A binder at this site on a bacterial DUF3791 domain-containing protein had to cover hydrophobic helical surface while accommodating the lysines around it and the polar end of the chain.

Target sequence: MTDLKKKINYTVVCIAEFADRFDIAVKDAFNYLYKYQGIAFLKEHYDIEHTLSIDDAIDDLIIVCSNNGGYLK

Starting antibody Fv: VH: EVQLVESGGGLVQPGRSLRLSCTASGFDLMFYMMDWVRQAPGKGLEWVAEIWESPVFDHTEYAESVKGRFTISRDDSKSIVYLQMNSLRTEDTALYYCTRDTIVEVDGEYISFMAVWGKGTTVTVSS VL: DIQMTQSPSSVSASVGDRVTITCRASQSVSSDVNWYQQKPGKAPKLLIYKASNLHSGVPSRFSGSGSGTDFTLTISSLQPEDFASYFCQQDKVPPYTFGGGTKVEME

Structure prediction before any mutation:
Amino acid sequence: MTDLKKKINYTVVCIAEFADRFDIAVKDAFNYLYKYQGIAFLKEHYDIEHTLSIDDAIDDLIIVCSNNGGYLK
Amino acid sequence: EVQLVESGGGLVQPGRSLRLSCTASGFDLMFYMMDWVRQAPGKGLEWVAEIWESPVFDHTEYAESVKGRFTISRDDSKSIVYLQMNSLRTEDTALYYCTRDTIVEVDGEYISFMAVWGKGTTVTVSS
Amino acid sequence: DIQMTQSPSSVSASVGDRVTITCRASQSVSSDVNWYQQKPGKAPKLLIYKASNLHSGVPSRFSGSGSGTDFTLTISSLQPEDFASYFCQQDKVPPYTFGGGTKVEME
């Protein structure tokens, strides 16, 4: 499986797990993460983030989004 | 319940076109990779095309035998994946399956594979 | 394209037999091989992913092994429901090619 395909799969998993963390719809989690630079962060920092636990990756996404105007804590 | 239902197969002459549809239910199509796999009568399996999850990256892949003739696409609002088949040849005669991936984590990597299959729709290309 | 050469093309076996099916890739695919079962008139069913990982709900009598170019699917004790065709597939790089299949038949 190509590295790009694995990266896309990881991003989808992070969106779903973020939605579960905040008990929101997956589409709403995607829109939030897109708007507050969470998706961009995952694409840029994939090499490090995918080696972390999913809970740690979601913690990073909360911080990144908050630093970019997000309101979910 | 997760289900995939293919439709649009039939008998067509060489050189004609046909569009297959795969109607998905029980999940949100936009977050899944989807494939087409075909099987000629009495033969093995042949991978045809793949479309990736739409919210993250718009990407398609094709088998060399269909590249330039077939186009995979999706309408997430209708929960349908399409396979547009142009310039059909007799060797395109097959049962066409639609598949959905499943993602698992293996050693820190997030891989996927064709876990959910429809029943298929038959395409016959004959004079 | 990576060719997947599967052998044997068929095997006659009895319930309780150990059945081994092999698949050889024309170039290294690391561990990126999946195995499928298909019964007549039915869609394929995933058994094994990434050479050796058992898919959810698949009986433990199925196992996979291999890396690089040589891969094996083993059924430790054949059951009546295991008479079917079996296909390997590489998913290292597109196109995601399948082997030619192995038909496991009742002796």

HC and LC mark the binder's heavy and light chains, each numbered sequentially. All structures and binding outcomes were computed, and none was measured.

## Mutant 1: HC I111T

In the starting design, HC I111T was predicted to impair binding. This CDR-H3 isoleucine rested against target M1, whereas threonine only grazed M1 and N9. The smaller, polar side chain probably covered the methionine less well.

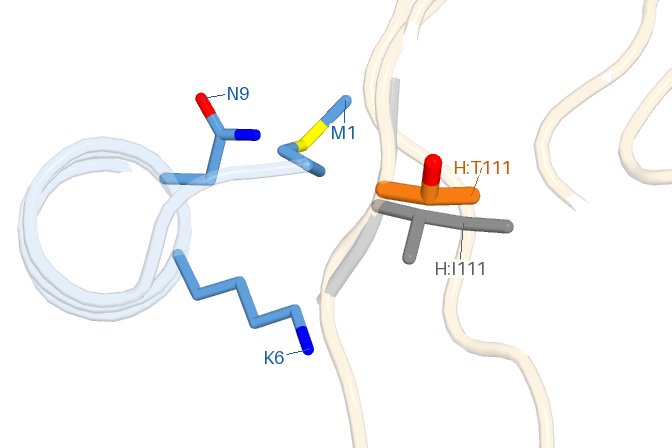
HC I111T, with the old side chain in gray, the new one in orange and target M1, K6 and N9 in blue. Each close-up shows one of several predicted models, with close polar atoms joined by dashes; the description keeps to bonds found in a majority of the models.

## Mutant 2: LC D32I

Modeled binding for LC D32I seemed far weaker than for the running best. The CDR-L1 aspartate had hydrogen-bonded to the backbone of target M1, which an isoleucine side chain cannot do. The mutant could not be placed reliably on the target.

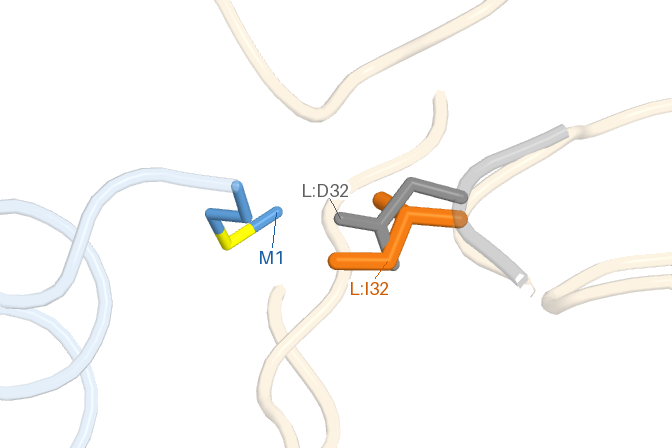
LC D32I overlaid on the earlier pose, beside target M1.

## Mutant 3: LC D91S

The affinity of LC D91S was estimated to be much lower than that of the running best. This CDR-L3 residue had shared a backbone-to-backbone hydrogen bond with target M1. Serine could in principle keep that bond, yet no dependable complex emerged, suggesting a role for the aspartate side chain.

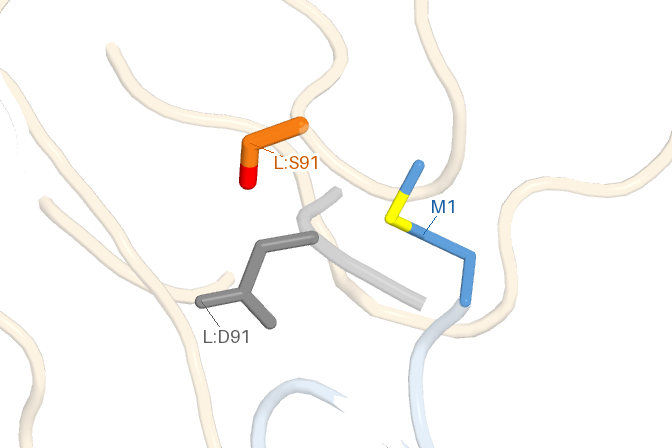
LC D91S with target M1.

## Mutant 4: HC E109Y

The HC E109Y substitution sharply reduced predicted affinity. The CDR-H3 glutamate had lain against target K6 in a salt bridge. Neutral tyrosine cannot pair with that charge, a plausible cause, although the mutant's binding geometry remained uncertain.

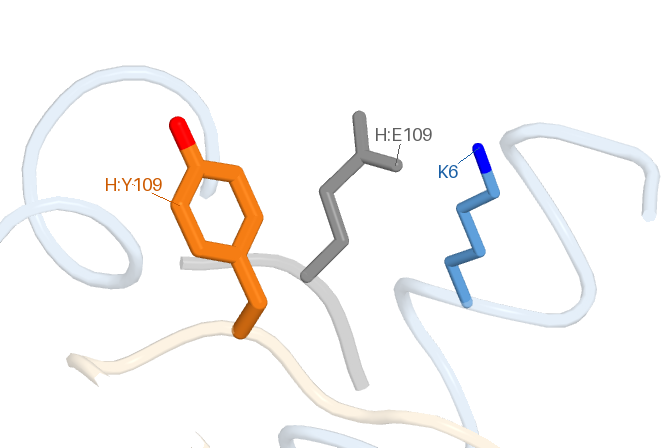
HC E109Y with target K6.

## Mutant 5: HC D101N

Against the running best, HC D101N was computed to be about equivalent. The CDR-H3 aspartate only brushed target N9, and asparagine made no consistent contact, so the charge apparently mattered little in this setting. Aspartate was retained.

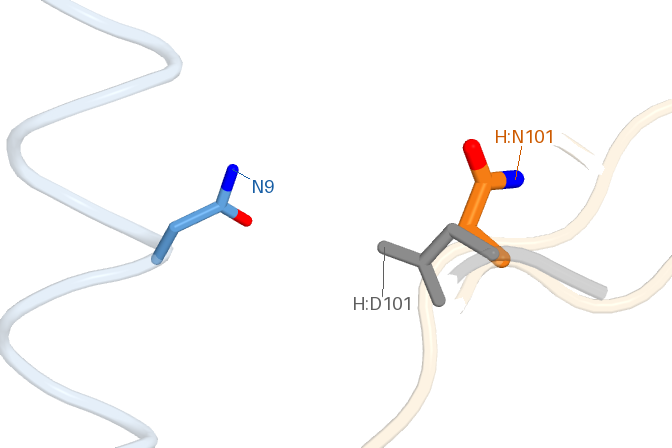
HC D101N with target N9.

## Mutant 6: LC D91Y

LC D91Y amounted to a large predicted setback. The backbone hydrogen bond to target M1 disappeared and tyrosine found no lasting partner, although HC E53 gained contact with target I8. The bulky, neutral ring probably suited the target's terminus poorly.

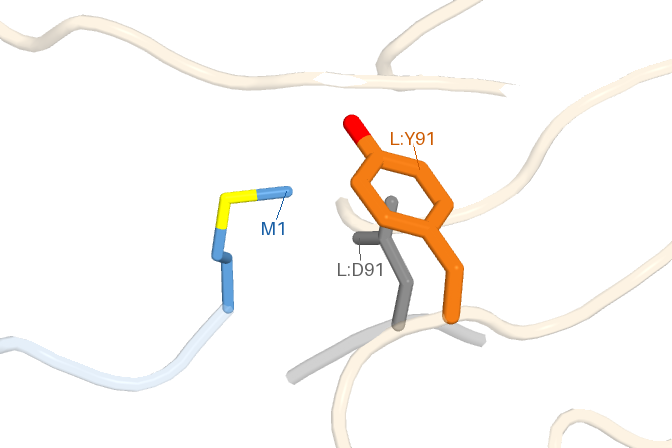
LC D91Y with target M1.

## Mutant 7: HC V56F and LC K92Y

Introduced together, HC V56F and LC K92Y had essentially no predicted effect on binding. In CDR-H2, phenylalanine extended valine's contact with target I8 to T11, V12, I15 and F30. In CDR-L3, tyrosine preserved the backbone bond to target M1. The broader hydrophobic contact brought no net benefit in this pairing, and neither substitution was kept.

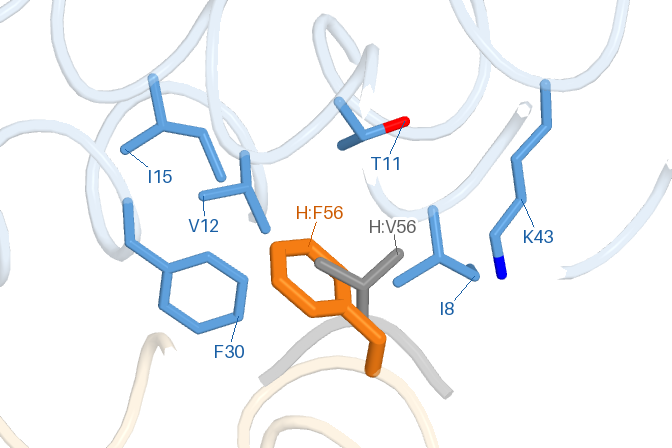
HC V56F with target I8, T11, V12, I15 and F30.

## Mutant 8: LC D91N

Modeled binding for LC D91N appeared weaker than for the running best. The backbone bond to target M1 survived, and the penalty was milder than with serine or tyrosine. Asparagine keeps aspartate's shape without its charge, so both properties probably mattered, the charge perhaps by attracting the target's N-terminal amine.

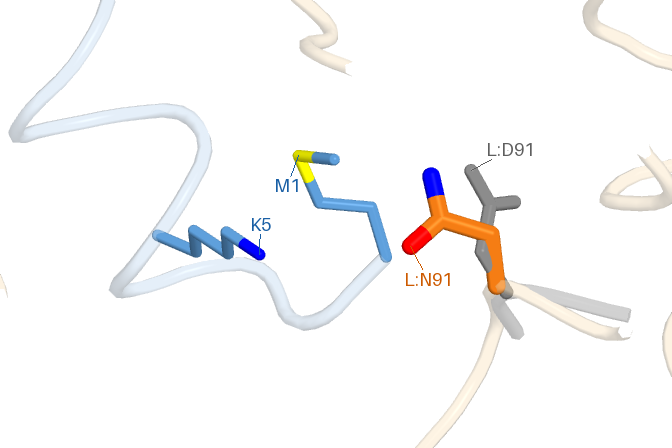
LC D91N with target M1 and K5.

## Mutant 9: HC I103S and HC S112L

With HC I103S and HC S112L, affinity was estimated to fall far below that of the running best. In CDR-H3, isoleucine had covered target N9, V12 and V13, while serine hydrogen-bonded to N9. No trustworthy pose resulted, and lost packing, lost hydrogen bonding or both could have been responsible.

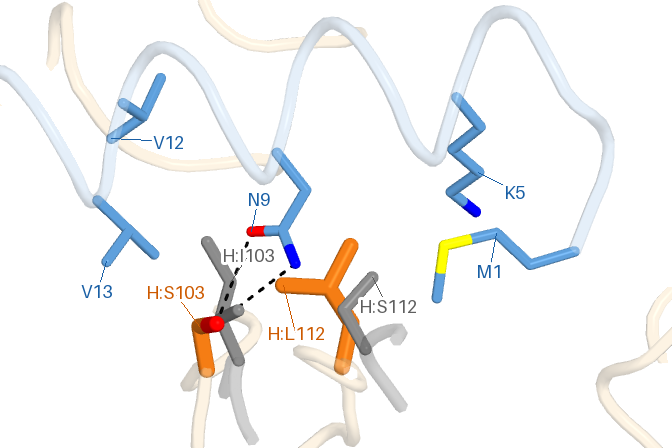
HC I103S and HC S112L with target M1, K5, N9, V12 and V13.

## Mutant 10: LC D32F

The LC D32F substitution greatly reduced computed affinity. The binder shifted, and phenylalanine met target I24 and A25 in place of aspartate's bond to M1. HC I111 and LC D91 also lost their hold on target M1, suggesting that these contacts depended on one another.

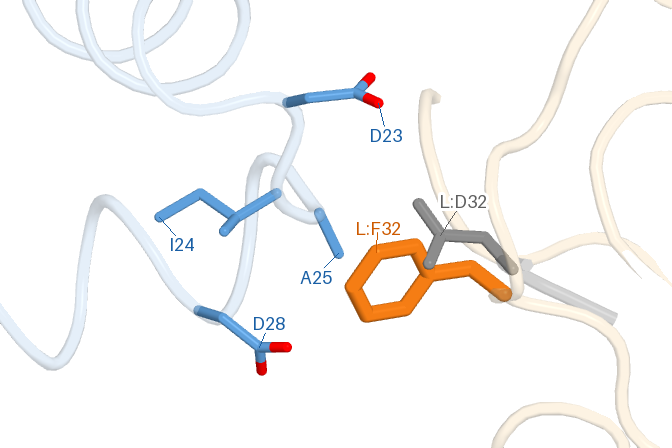
LC D32F with target D23, I24, A25 and D28, the old binder overlaid on the new pose.

## Mutant 11: HC G108N

Compared with the running best, HC G108N was predicted to bind more strongly. The CDR-H3 glycine skimmed target H50, and asparagine lightly touched both H50 and T51. Such faint contacts did not explain the gain. This mutant became the running best.

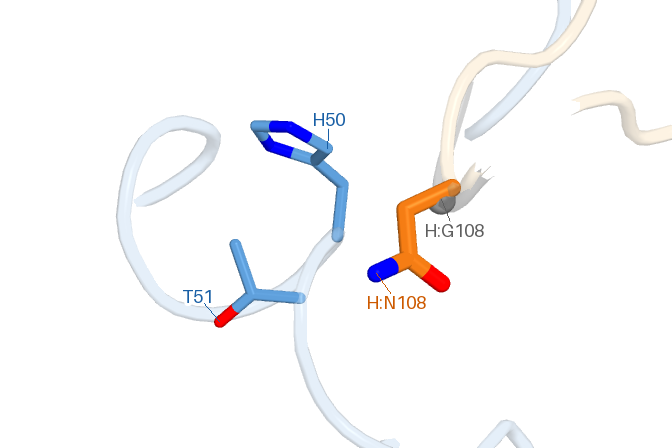
HC G108N with target H50 and T51.

## Mutant 12: HC P55D and HC F57W

HC P55D with HC F57W was a neutral change in the predictions. In CDR-H2, aspartate gave up most of proline's contact with target F30, which HC V56 picked up. Tryptophan kept target L4 and I8 and added K43. Losses and gains may have canceled, and the pair was not carried forward.

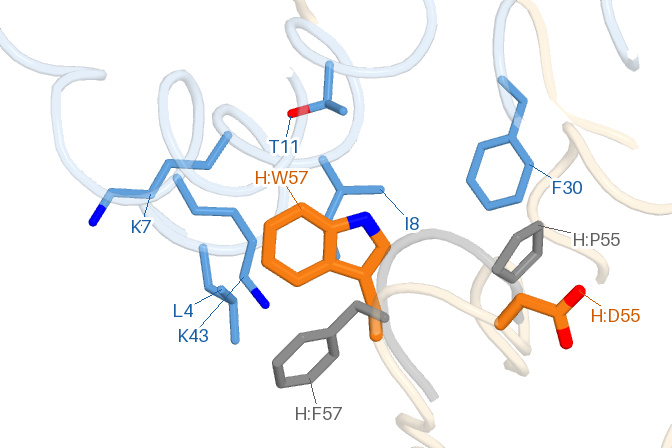
HC F57W and HC P55D with target L4, I8, F30 and K43.

## Mutant 13: LC D32R

In this binder, LC D32R was expected to impair binding severely. The aspartate that bonded to target M1 was gone, and no reliable arrangement was found. Arginine might be repelled by the terminal amine, but the similar losses with isoleucine and phenylalanine pointed to the missing carboxylate as the shared cause.

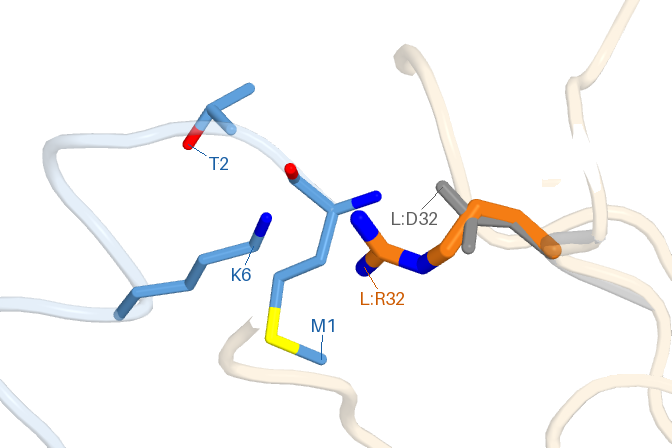
LC D32R overlaid on the earlier pose, with target M1, T2 and K6.

## Mutant 14: HC N108A

Computed binding for HC N108A seemed level with the running best. Alanine kept the glancing contact with target H50 and lost that with T51, so the amide was apparently dispensable. Either residue might restrain the loop more than glycine had. Asparagine stayed.

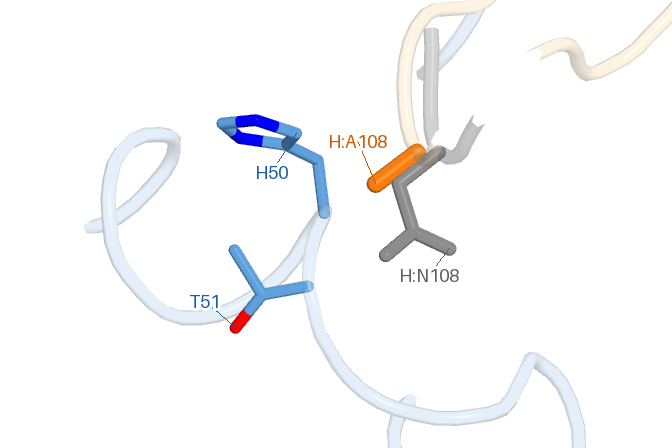
HC N108A with target H50 and T51.

## Mutant 15: HC W52F and HC V56E

With HC W52F and HC V56E, affinity was estimated to exceed that of the running best. Tryptophan had contacted target L4, K5 and I8, whereas the smaller phenylalanine sat on I8 and V12. Glutamate exchanged valine's contacts with target I8 and T11 for Y34 and I39, keeping a backbone hydrogen bond to K43, whose charge it may have complemented.

Nearby, HC P55 gained target Y34 and HC F57 gained target K7 and T11, while HC E53 lost target V12. CDR-H2 thus appeared to settle differently, though neither substitution could be credited alone. Both were carried forward.

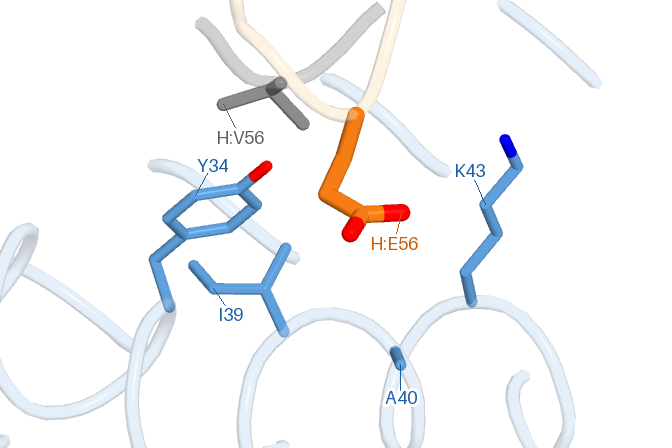
HC V56E with target Y34, I39, A40 and K43, the old binder overlaid on the new pose.

## Mutant 16: HC M33F

The HC M33F substitution enhanced predicted affinity. Like methionine, the CDR-H1 phenylalanine lay against target K5 and I8, but HC D101 now formed a salt bridge with that lysine. A more rigid side chain and the added charge pair may have outweighed the contacts lost by HC F57 (target L4 and K7) and HC H59 (target I8). The substitution was kept.

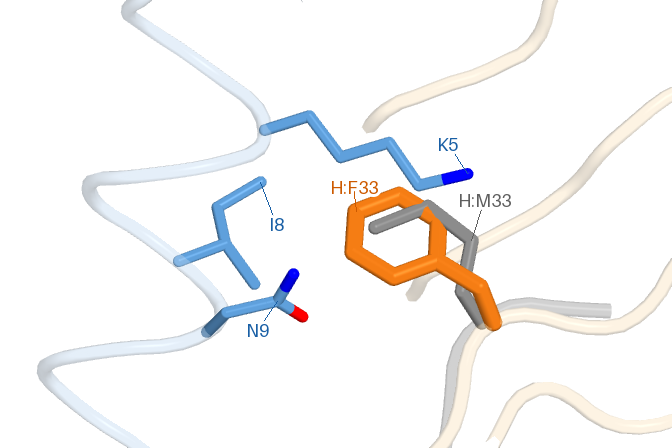
HC M33F with target K5, I8 and N9.

## Mutant 17: HC F52G

Relative to the running best, HC F52G was modeled as weaker. Glycine lost the ring's packing against target I8 and V12. HC P55 also left target Y34, and HC E56 lost its backbone bond to target K43, suggesting that the ring had supported the surrounding loop.

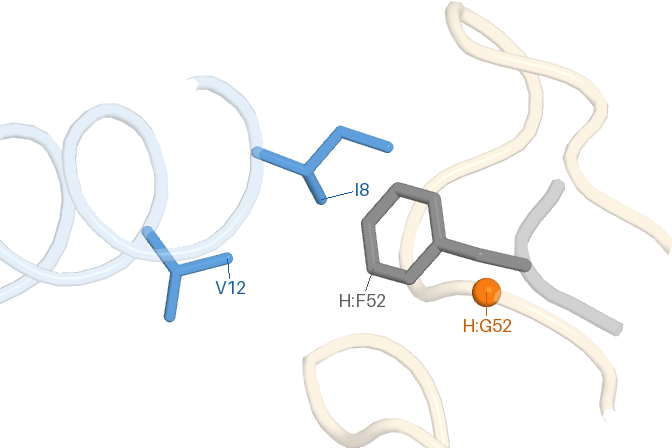
HC F52G with target I8 and V12.

## Mutant 18: LC K92G

LC K92G came out as a neutral change in predicted binding. The backbone bond to target M1 gave way to marginal contact with M1 and T2, while LC P94 gained packing against target T2. As with tyrosine earlier, the lysine side chain seemed unnecessary, but the substitution was not adopted.

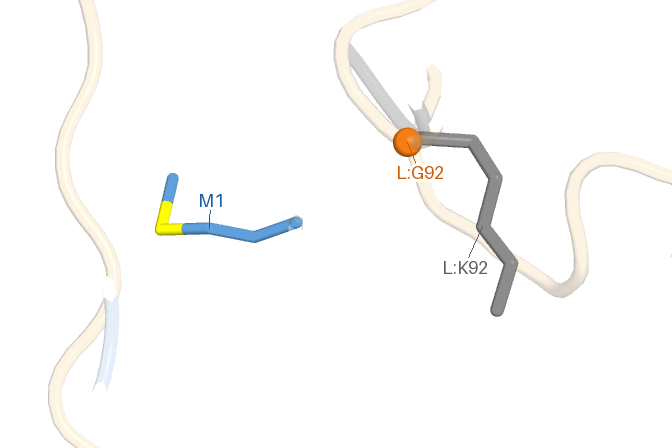
LC K92G with target M1.

## The resulting design and the target's preferences

The best design carried HC M33F, W52F, V56E and G108N. It was predicted to bind far better than the start, with a confidently modeled interface.

Final sequence: VH: EVQLVESGGGLVQPGRSLRLSCTASGFDLMFYFMDWVRQAPGKGLEWVAEIFESPEFDHTEYAESVKGRFTISRDDSKSIVYLQMNSLRTEDTALYYCTRDTIVEVDNEYISFMAVWGKGTTVTVSS VL: DIQMTQSPSSVSASVGDRVTITCRASQSVSSDVNWYQQKPGKAPKLLIYKASNLHSGVPSRFSGSGSGTDFTLTISSLQPEDFASYFCQQDKVPPYTFGGGTKVEME

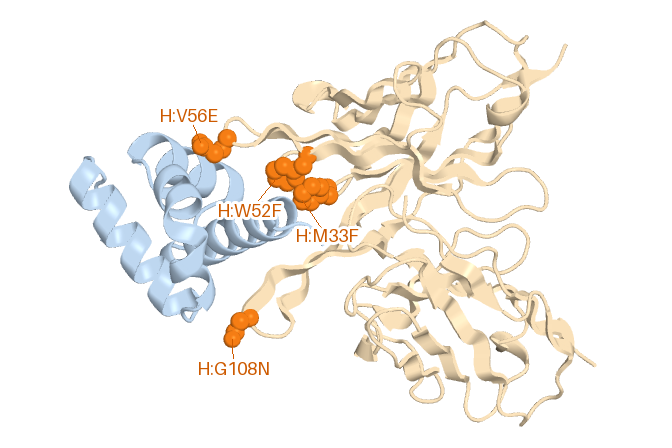
The final complex, with the target in pale blue, the binder in pale orange and side chains that differ from the start as orange spheres.

The predictions favored aspartates at LC 32 and LC 91 and hydrophobic HC I111 around target M1. They also favored acids facing the target's lysines: in the final model, HC E109 paired with target K6, HC E50 and D101 with target K5, HC E56 with target K43, and HC D28 with target K27. Of these salt bridges, only that of HC E109 was probed by removing it.

On the helical surface, the favored design placed phenylalanines at HC 33 and HC 52 over target I8 and its neighbors, hydrophobic HC I103 against target V12 and V13, and small, polar HC S112 at target N9. Asparagine or alanine suited HC 108, and LC 92 was tolerant. The predictions argued against replacing the acids near target M1 and K6, stripping hydrophobic bulk from HC 52 or HC 111, or assuming that a larger aromatic with more contacts would bind better.